# Minibinder design review: a Brevibacterium DUF3168 protein

The target is a DUF3168 domain-containing protein from Brevibacterium.

Target sequence: MSYHENLFNGLAETLTDVDAEMKLGILPQAGNAIAINFYSVQDHGTMTDTIQGVQLAIRAESRDSRATPALSEAVFERLHGITGTTWHGVPIVHCYRNSSAYLGPDDSGNHKITDNYYVQLSRAGLHRTDT

Starting binder: SILTEEELERLLARIRGSEGDLMMTLLTFLAEEGIRIPFATYERIREANQELTERSFARIYENPEEVDTMAGYRRWRRDVNEEFARILRAIFTS

Predicted starting complex, target first:
């Protein structure tokens, strides 16, 4: 299983009690959903130390502008401050929310939030060493 | 100083015009300009943004109708962006 699949599965398991469908990439058209996109924050060339960017696009299927913030808060309660765990063989040092942005209503009147999490972790590789 | 006055004014204009995540807007600007800031300064800004975000969400919880329309959302966005711009100016000129 790939590094990104391991991270996605770890995130999905951590957020299993959040009332939203977890997806890689794009938000589904219907339902409460969280789309996950990975990006590099820090990727050390010779050591396993890594800061992985994790962007969560969060949308409740509701015209109530409080619904999506409630999902974002539920995610924060479960992800922010994680230390000393392992997500499918990937050692997680620390996870914290770097920022949160309320994006307002979409064309269907559903409200969106983007949360950016930084995950300090150890990413193994053929040419990398733990220190 | 960390930023020249010209760099600061360009940053504040970028922040005022942001359509989304103000921290990511800041970080993108710094990367594009090749500007490094001390970690303590980054931490201070991130904490201030978290506090602003909490107040901004509280405003929605107190009056959810404010952001039910695109016009209401745009006014809310403008207010939040302007407040972050003021916070950044205070941090970078202190």
């Amino acid at each position: 299983m790939s590094y990104h699949e391991n991270l996605f599965n770890g995130l999905a398991e951590t957020l299993t009690d959040v009332d939203a469908e977890m997806k890689l990439g794009i938000l589904p058209q219907a339902g409460n959903a969280i789309a996950i996109n990975f990006y590099s924050v820090q990727d050390h060339g010779t050591m396993t130390d890594t800061i992985q960017g994790v962007q969560l696009a969060i949308r409740a299927e509701s015209r109530d502008s409080r619904a999506t913030p409630a999902l974002s808060e539920a995610v924060f309660e479960r992800l922010h401050g994680i230390t000393g765990t392992t997500w499918h063989g990937v050692p997680i040092v620390h996870c914290y929310r770097n920022s949160s942005a309320y994006l307002g209503p979409d064309d269907s009147g559903n409200h969106k939030i983007t949360d950016n999490y930084y995950v300090q972790l150890s990413r193994a590789g053929l040419h990398r060493t733990d220190t | 100083s960390i930023l020249t006055e010209e760099e600061l004014e360009r940053l504040l204009a970028r922040i005022r015009g942001s359509e989304g995540d103000l921290m990511m807007t800041l970080l993108t600007f710094l990367a594009e300009e090749g500007i490094r800031i001390p970690f303590a300064t980054y931490e201070r800004i991130r904490e201030a943004n978290q506090e602003l975000t909490e107040r901004s969400f509280a405003r929605i919880y107190e009056n959810p109708e404010e952001v039910d329309t695109m016009a209401g959302y745009r006014r809310w966005r403008r207010d939040v962006n302007e407040e972050f711009a003021r916070i950044l100016r205070a941090i970078f000129t202190s």

Every structure and outcome here is computed, and none has been measured.

## The strand from Y96 to A101

Round 1 tries M23T, which is inferior by the score to the starting design, the initial reference. In the binder's helix 2, M23 rests against target S99. Threonine keeps that contact, so the contacts alone do not explain the drop, though a short, branched side chain may suit the helix less well.

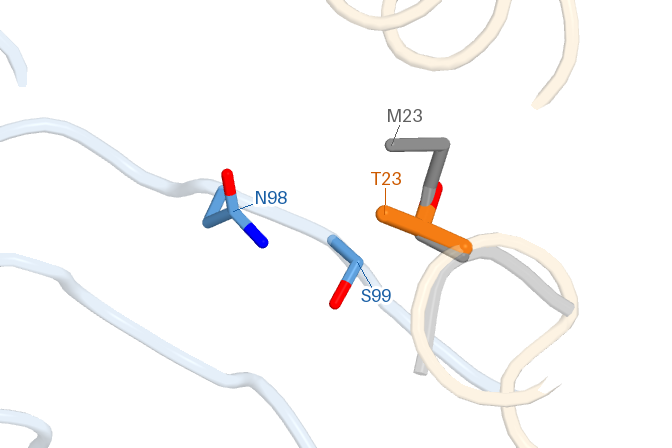
M23T near target N98 and S99, with the old side chain in gray, the new one in orange and target residues in blue. Only one of the repeated predictions is pictured each time, with dashes for its possible hydrogen bonds; the text follows the consensus of the predictions, so the two can differ.

R46S, in round 2, proves far inferior. From helix 3, the binder's arginine lies against target Y96 and N98, whereas serine makes no lasting contact. It is probably too short to reach this strand.

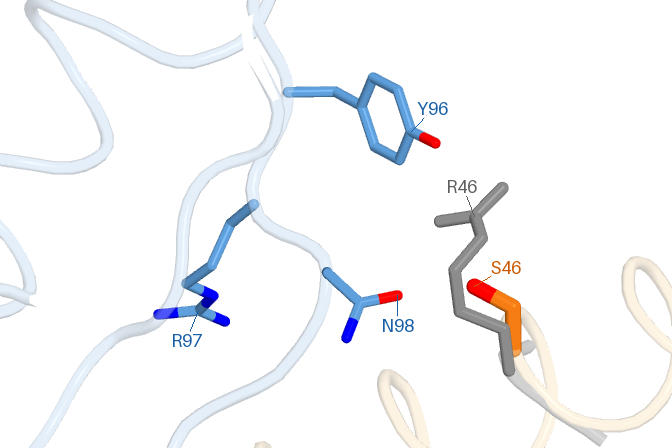
R46S beside target Y96, R97 and N98.

Round 3 combines R46E+I60L, and the score rates it inferior. The glutamate only grazes target R97 and N98 and loses Y96. Farther along helix 3, binder I60 touches target S65 and Y102, while leucine retains only Y102. Either substitution could account for the decline.

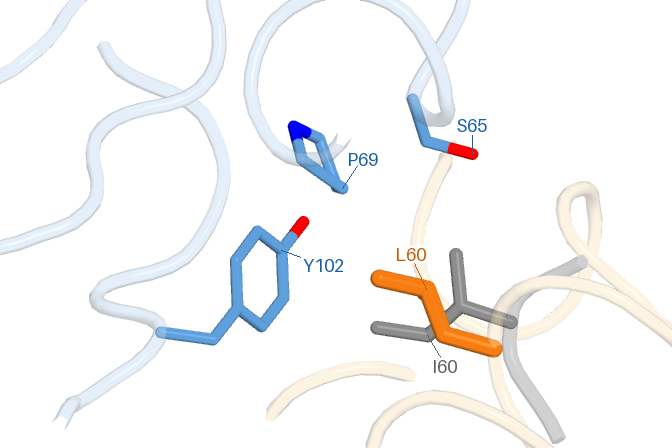
I60L with target S65, P69 and Y102.

In round 4, D21A+I60T is far inferior to the reference. Binder D21, in a loop, hydrogen-bonds to target S99 and N116 and sits against A101. Alanine cannot make those side-chain bonds, and threonine puts a smaller, polar group at binder position 60. The variant has no reliable predicted placement, so the two effects cannot be separated.

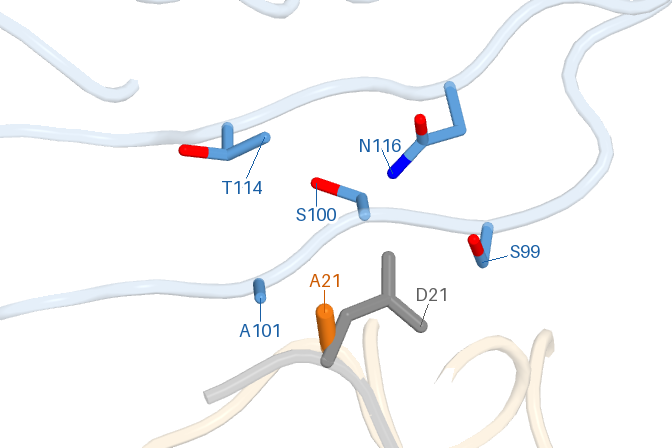
D21A, overlaid on the earlier design's pose, with target S99, A101 and N116.

## The R66–E73 helix and the strand around Y102

Y61N+Y73M leaves the score about level in round 5, and the reference stays. Binder Y61, in helix 3, covers target R66 and P69 and hydrogen-bonds to E73; asparagine merely brushes R66. Binder Y73, in helix 5, lies along target Y102 to P105 and bonds to the Y102 backbone; methionine keeps only the packing with Y102 and G104. A new hydrogen bond from binder D68 to target H111 may offset these losses.

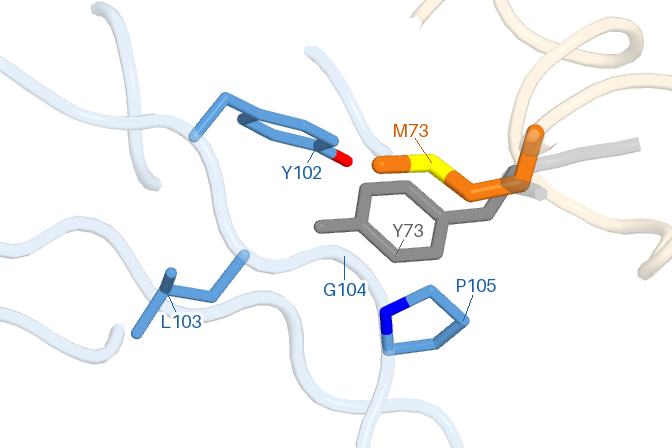
Y73M along target Y102, L103, G104 and P105.

Round 6 brings D21T+Y61W, far inferior by the score. Threonine removes the carboxylate that bonds to target S99 and N116, and tryptophan replaces the hydroxyl-bearing ring at target E73 with a bulkier one. The prediction settles on no dependable arrangement, leaving the cause open.

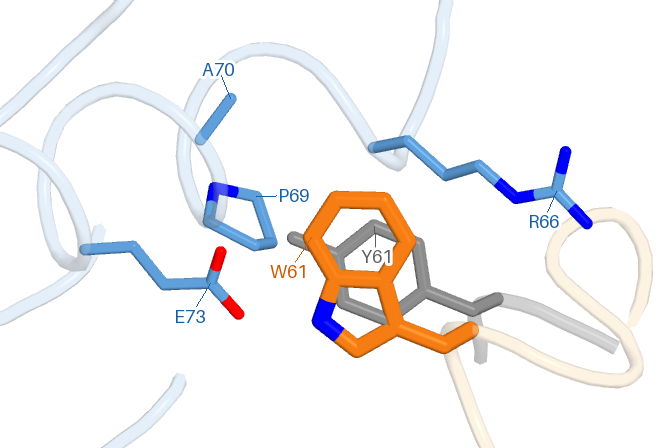
Y61W facing target R66, P69, A70 and E73.

For round 7 the substitutions are D21E+P64L, and the result is far inferior. Glutamate keeps the charge at binder position 21 but extends its reach. Leucine replaces a helix 4 proline that leans on target R66 and makes a backbone hydrogen bond with S65. Again the binder cannot be placed with confidence. Every D21 variant ends this way, which suggests that the aspartate's exact geometry matters, although each carries a second substitution.

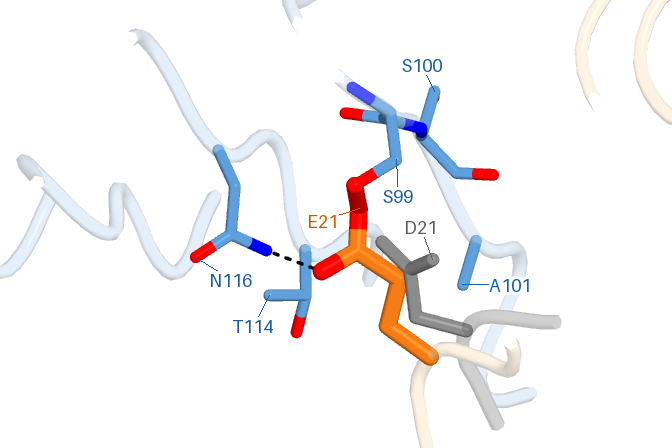
D21E near target S99, A101 and N116.

Y73F, in round 8, is superior by the score and becomes the reference. The binder's ring still spans target Y102 to P105, but its hydrogen bond to the Y102 backbone goes, as does the one from binder R77. Binder F57 gains contact with target P69. Nonpolar coverage appears to matter more here than the hydroxyl, consistent with methionine being tolerated in round 5.

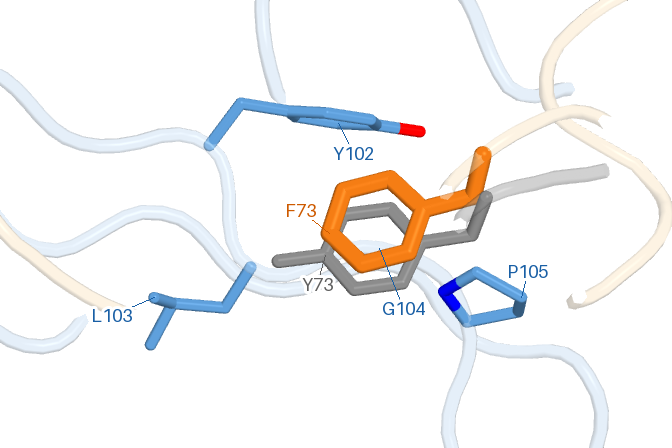
Y73F against target Y102, L103, G104 and P105.

Round 9 tests F57H, which comes out far inferior. In helix 3, the binder's phenylalanine nestles against target P69 and I113. The smaller, more polar histidine only skims those and nearby residues, including target E73. In this setting it seems to give up packing without securing a polar partner, and the return of binder R77's bond to the target Y102 backbone does not compensate.

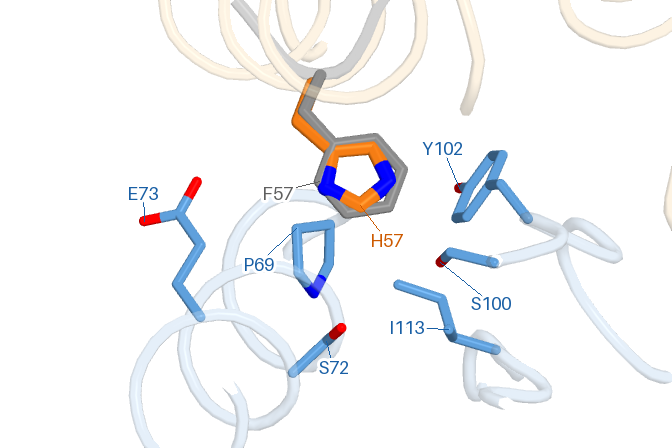
F57H among target P69, S72, E73, S100, Y102 and I113.

With F57H+Y61R, round 10 is inferior, though less so than F57H alone. Binder H57 now meets target P69 and hydrogen-bonds to E73, while still lacking firm contact with I113. Binder R61 forms a salt bridge with target E73, giving up the tyrosine's packing and its bond to the A70 backbone. Binder I60 also reaches target P69. The arginine may soften the loss by helping the helix settle against the acidic side chain.

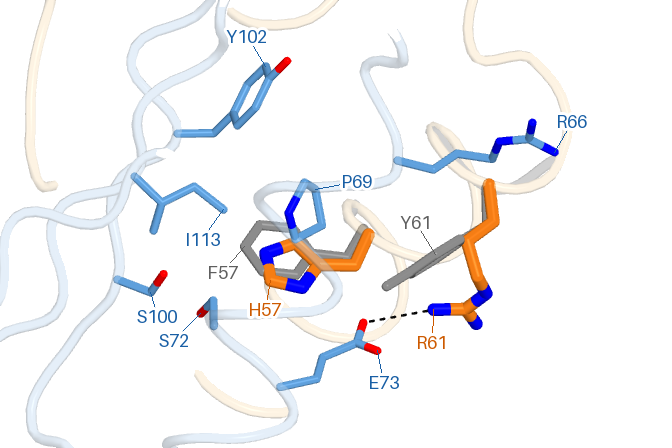
F57H+Y61R with target R66, P69, E73 and I113.

## The edge at A101 and L103

G20W makes little difference to the score in round 11 and is not kept. Glycine and tryptophan alike make only glancing contact with target A101 and L103. This binder loop position apparently has room for bulk but little to gain from it.

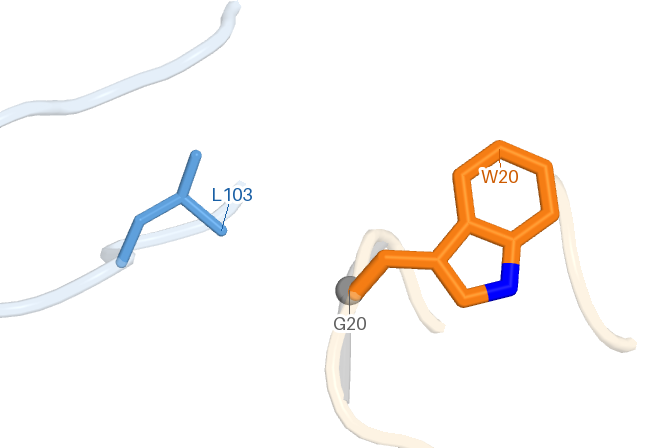
G20W near target L103.

## The surface between S65, E73 and Y102

Round 12 pairs I60V+P64N, and the pair is far inferior. Binder V60 still touches target S65 and Y102, and N64 preserves the proline's contacts with target S65 and R66. The losses lie elsewhere: binder Q50 leaves target F76 and binder F57 leaves target P69, although binder R77 regains its backbone bond. A smaller side chain or the loss of proline's rigidity may shift helix 3.

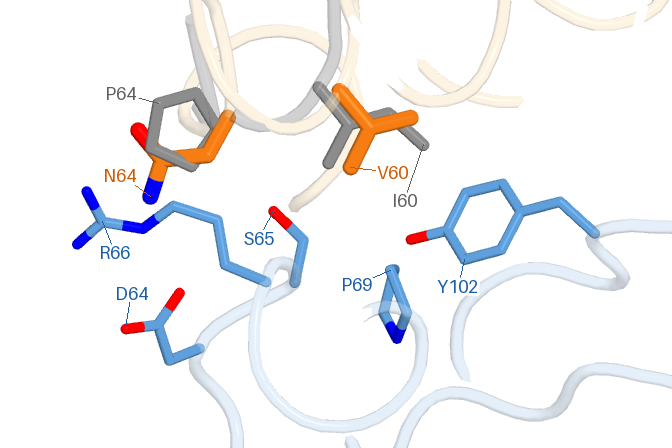
I60V+P64N beside target D64, S65, R66, P69 and Y102.

The score finds I60F far inferior in round 13. The ring keeps target Y102 but trades S65 for P69, while neighboring binder Y61 loses both P69 and its bond to the target A70 backbone. Phenylalanine probably crowds a site sized for isoleucine.

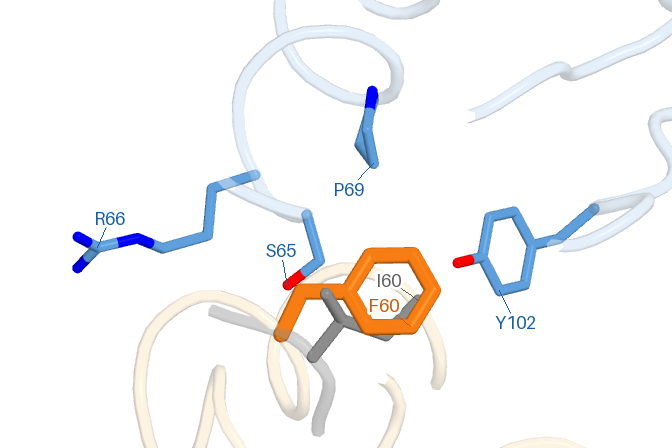
I60F with target S65, R66, P69 and Y102.

In round 14, F57H+W76F is superior and takes over as the reference. Binder H57 gives up target I113 but rests on P69 and hydrogen-bonds to E73. In helix 5, binder F76 contacts target Y102 just as the tryptophan does. Binder I60 adds target R66 and P69, while binder M24 loses target N116. Only W76F distinguishes this design from round 9, so it makes the difference when histidine is present, perhaps because a smaller ring lets helix 3 seat better. W76F is not tested alone.

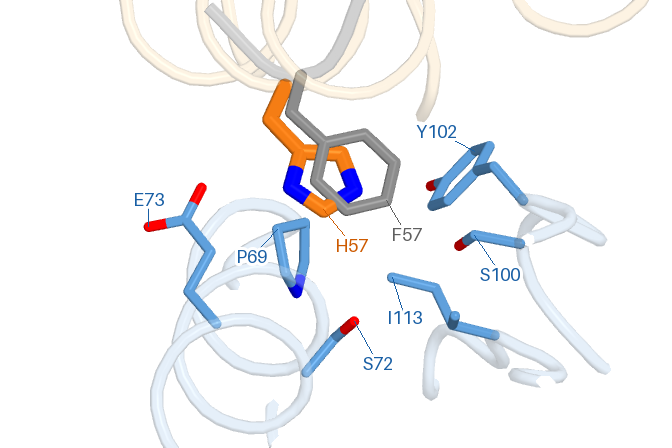
F57H facing target P69, S72, E73, S100, Y102 and I113.

Round 15 adds Y61R+R77Q, which is superior by the score, and both substitutions carry forward. Binder R61 keeps target R66, releases P69 and A70, and turns the hydrogen bond with E73 into a salt bridge. Binder H57 now also lies against target E73. Position 77, in the binder's helix 5, has no persistent target contact before or after. Charge pairing is a plausible source of the gain, but R77Q may contribute.

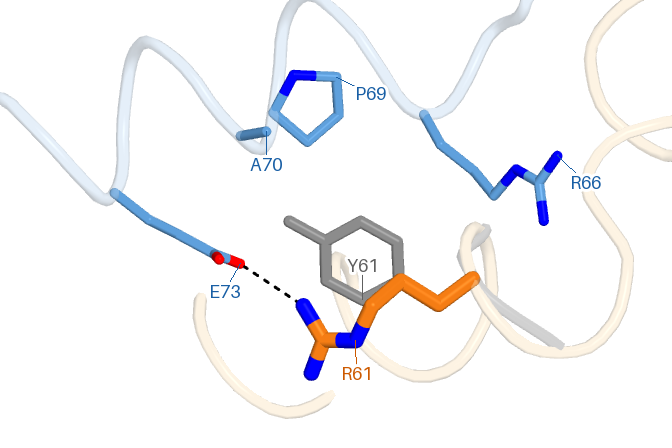
Y61R with target R66, P69, A70 and E73.

## The N98 patch, the Y102 patch and a binder loop

R46I is far inferior in round 16. The binder's isoleucine holds target N98 but not Y96, and a new bond from binder Q50 to the target R97 backbone does not make up for it. All three replacements of R46 lose Y96, which suggests that arginine's long reach to that ring is what counts.

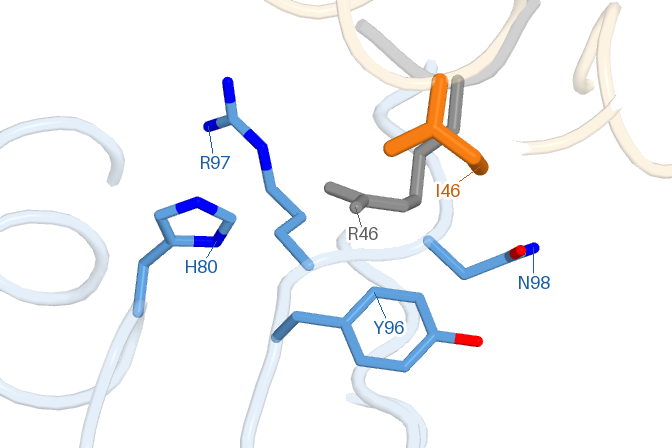
R46I near target H80, Y96, R97 and N98.

Round 17 introduces I60K, rated far inferior to the reference. Binder I60 by now fits among target S65, R66, P69 and Y102, whereas the lysine variant yields no trustworthy docking. Burying a positive charge next to the target's arginine is likely unfavorable.

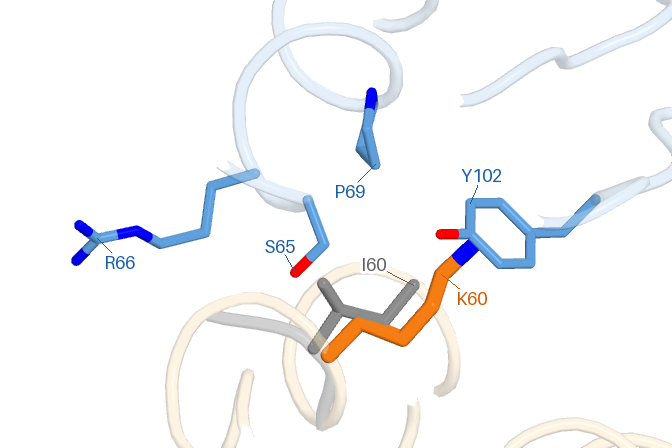
I60K, overlaid on the earlier design's pose, with target S65, R66, P69 and Y102.

In round 18, I37F is far inferior by the score. Neither side chain at this binder loop position engages the target consistently, so the contacts offer no explanation. The larger ring may disturb the binder's own fold.

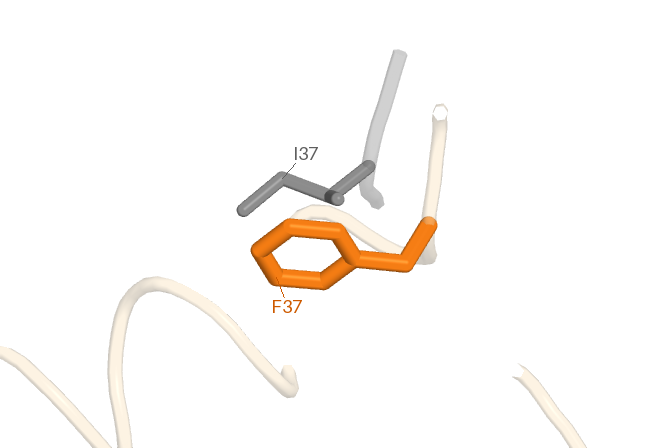
I37F, with no target residue close enough to be drawn.

Y42E+I60L, in round 19, is far inferior. Binder Y42, in helix 3, hydrogen-bonds to target N98; glutamate loses that contact, although binder R46 picks up a bond to N98. Leucine at binder position 60 retains only target Y102, as in round 3, dropping S65, R66 and P69. Both losses may contribute.

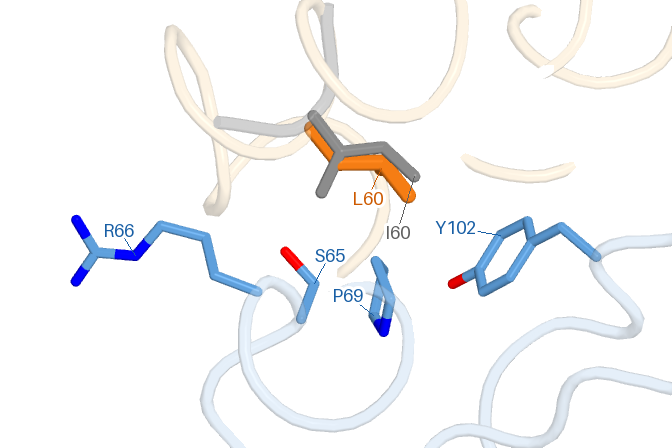
I60L with target S65, R66, P69 and Y102.

## What the target wants

The best design is the round 15 reference, carrying F57H+Y61R+Y73F+W76F+R77Q. It is far superior to the start by the score, and its interface is predicted with confidence.

Final binder: SILTEEELERLLARIRGSEGDLMMTLLTFLAEEGIRIPFATYERIREANQELTERSHARIRENPEEVDTMAGFRRFQRDVNEEFARILRAIFTS

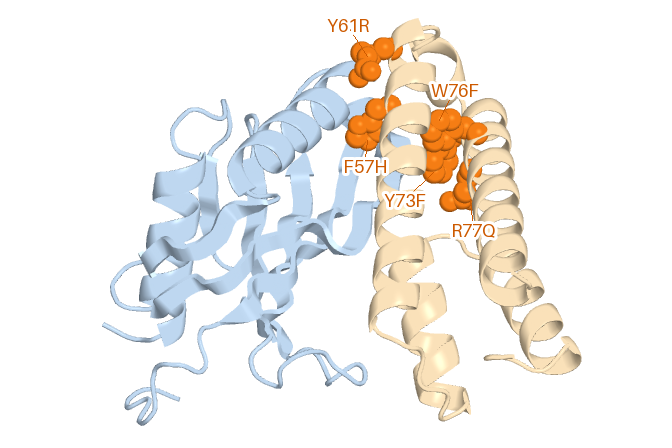
The final complex, with the target in pale blue, the binder in pale orange and side chains that differ from the start as orange spheres.

Along the target's strands, the predictions favor keeping binder D21 for hydrogen bonds to S99 and N116, M23 against S99, Y42 for its bond to N98, and the long R46 side chain across Y96 and N98. The evidence is most direct for M23 and R46, the two that are also substituted alone.

Around target Y102, they favor nonpolar side chains of the right size: isoleucine at binder position 60 and phenylalanine at 73 and 76. At target E73, they favor a hydrogen-bonding H57 and a positively charged R61 from the binder, with the histidine paying off only alongside W76F. Binder P64 against target S65 and R66, V67 against target Y102, and Q50 against target F76 and H80 complete the modelled interface, though their individual contributions are untested.

The predictions argue against shortening binder R46, placing bulk or charge at position 60, and enlarging I37 despite its lack of target contact. Replacing D21 also looks risky. Combinations deserve testing, since a substitution that is disfavored alone can be part of a superior design.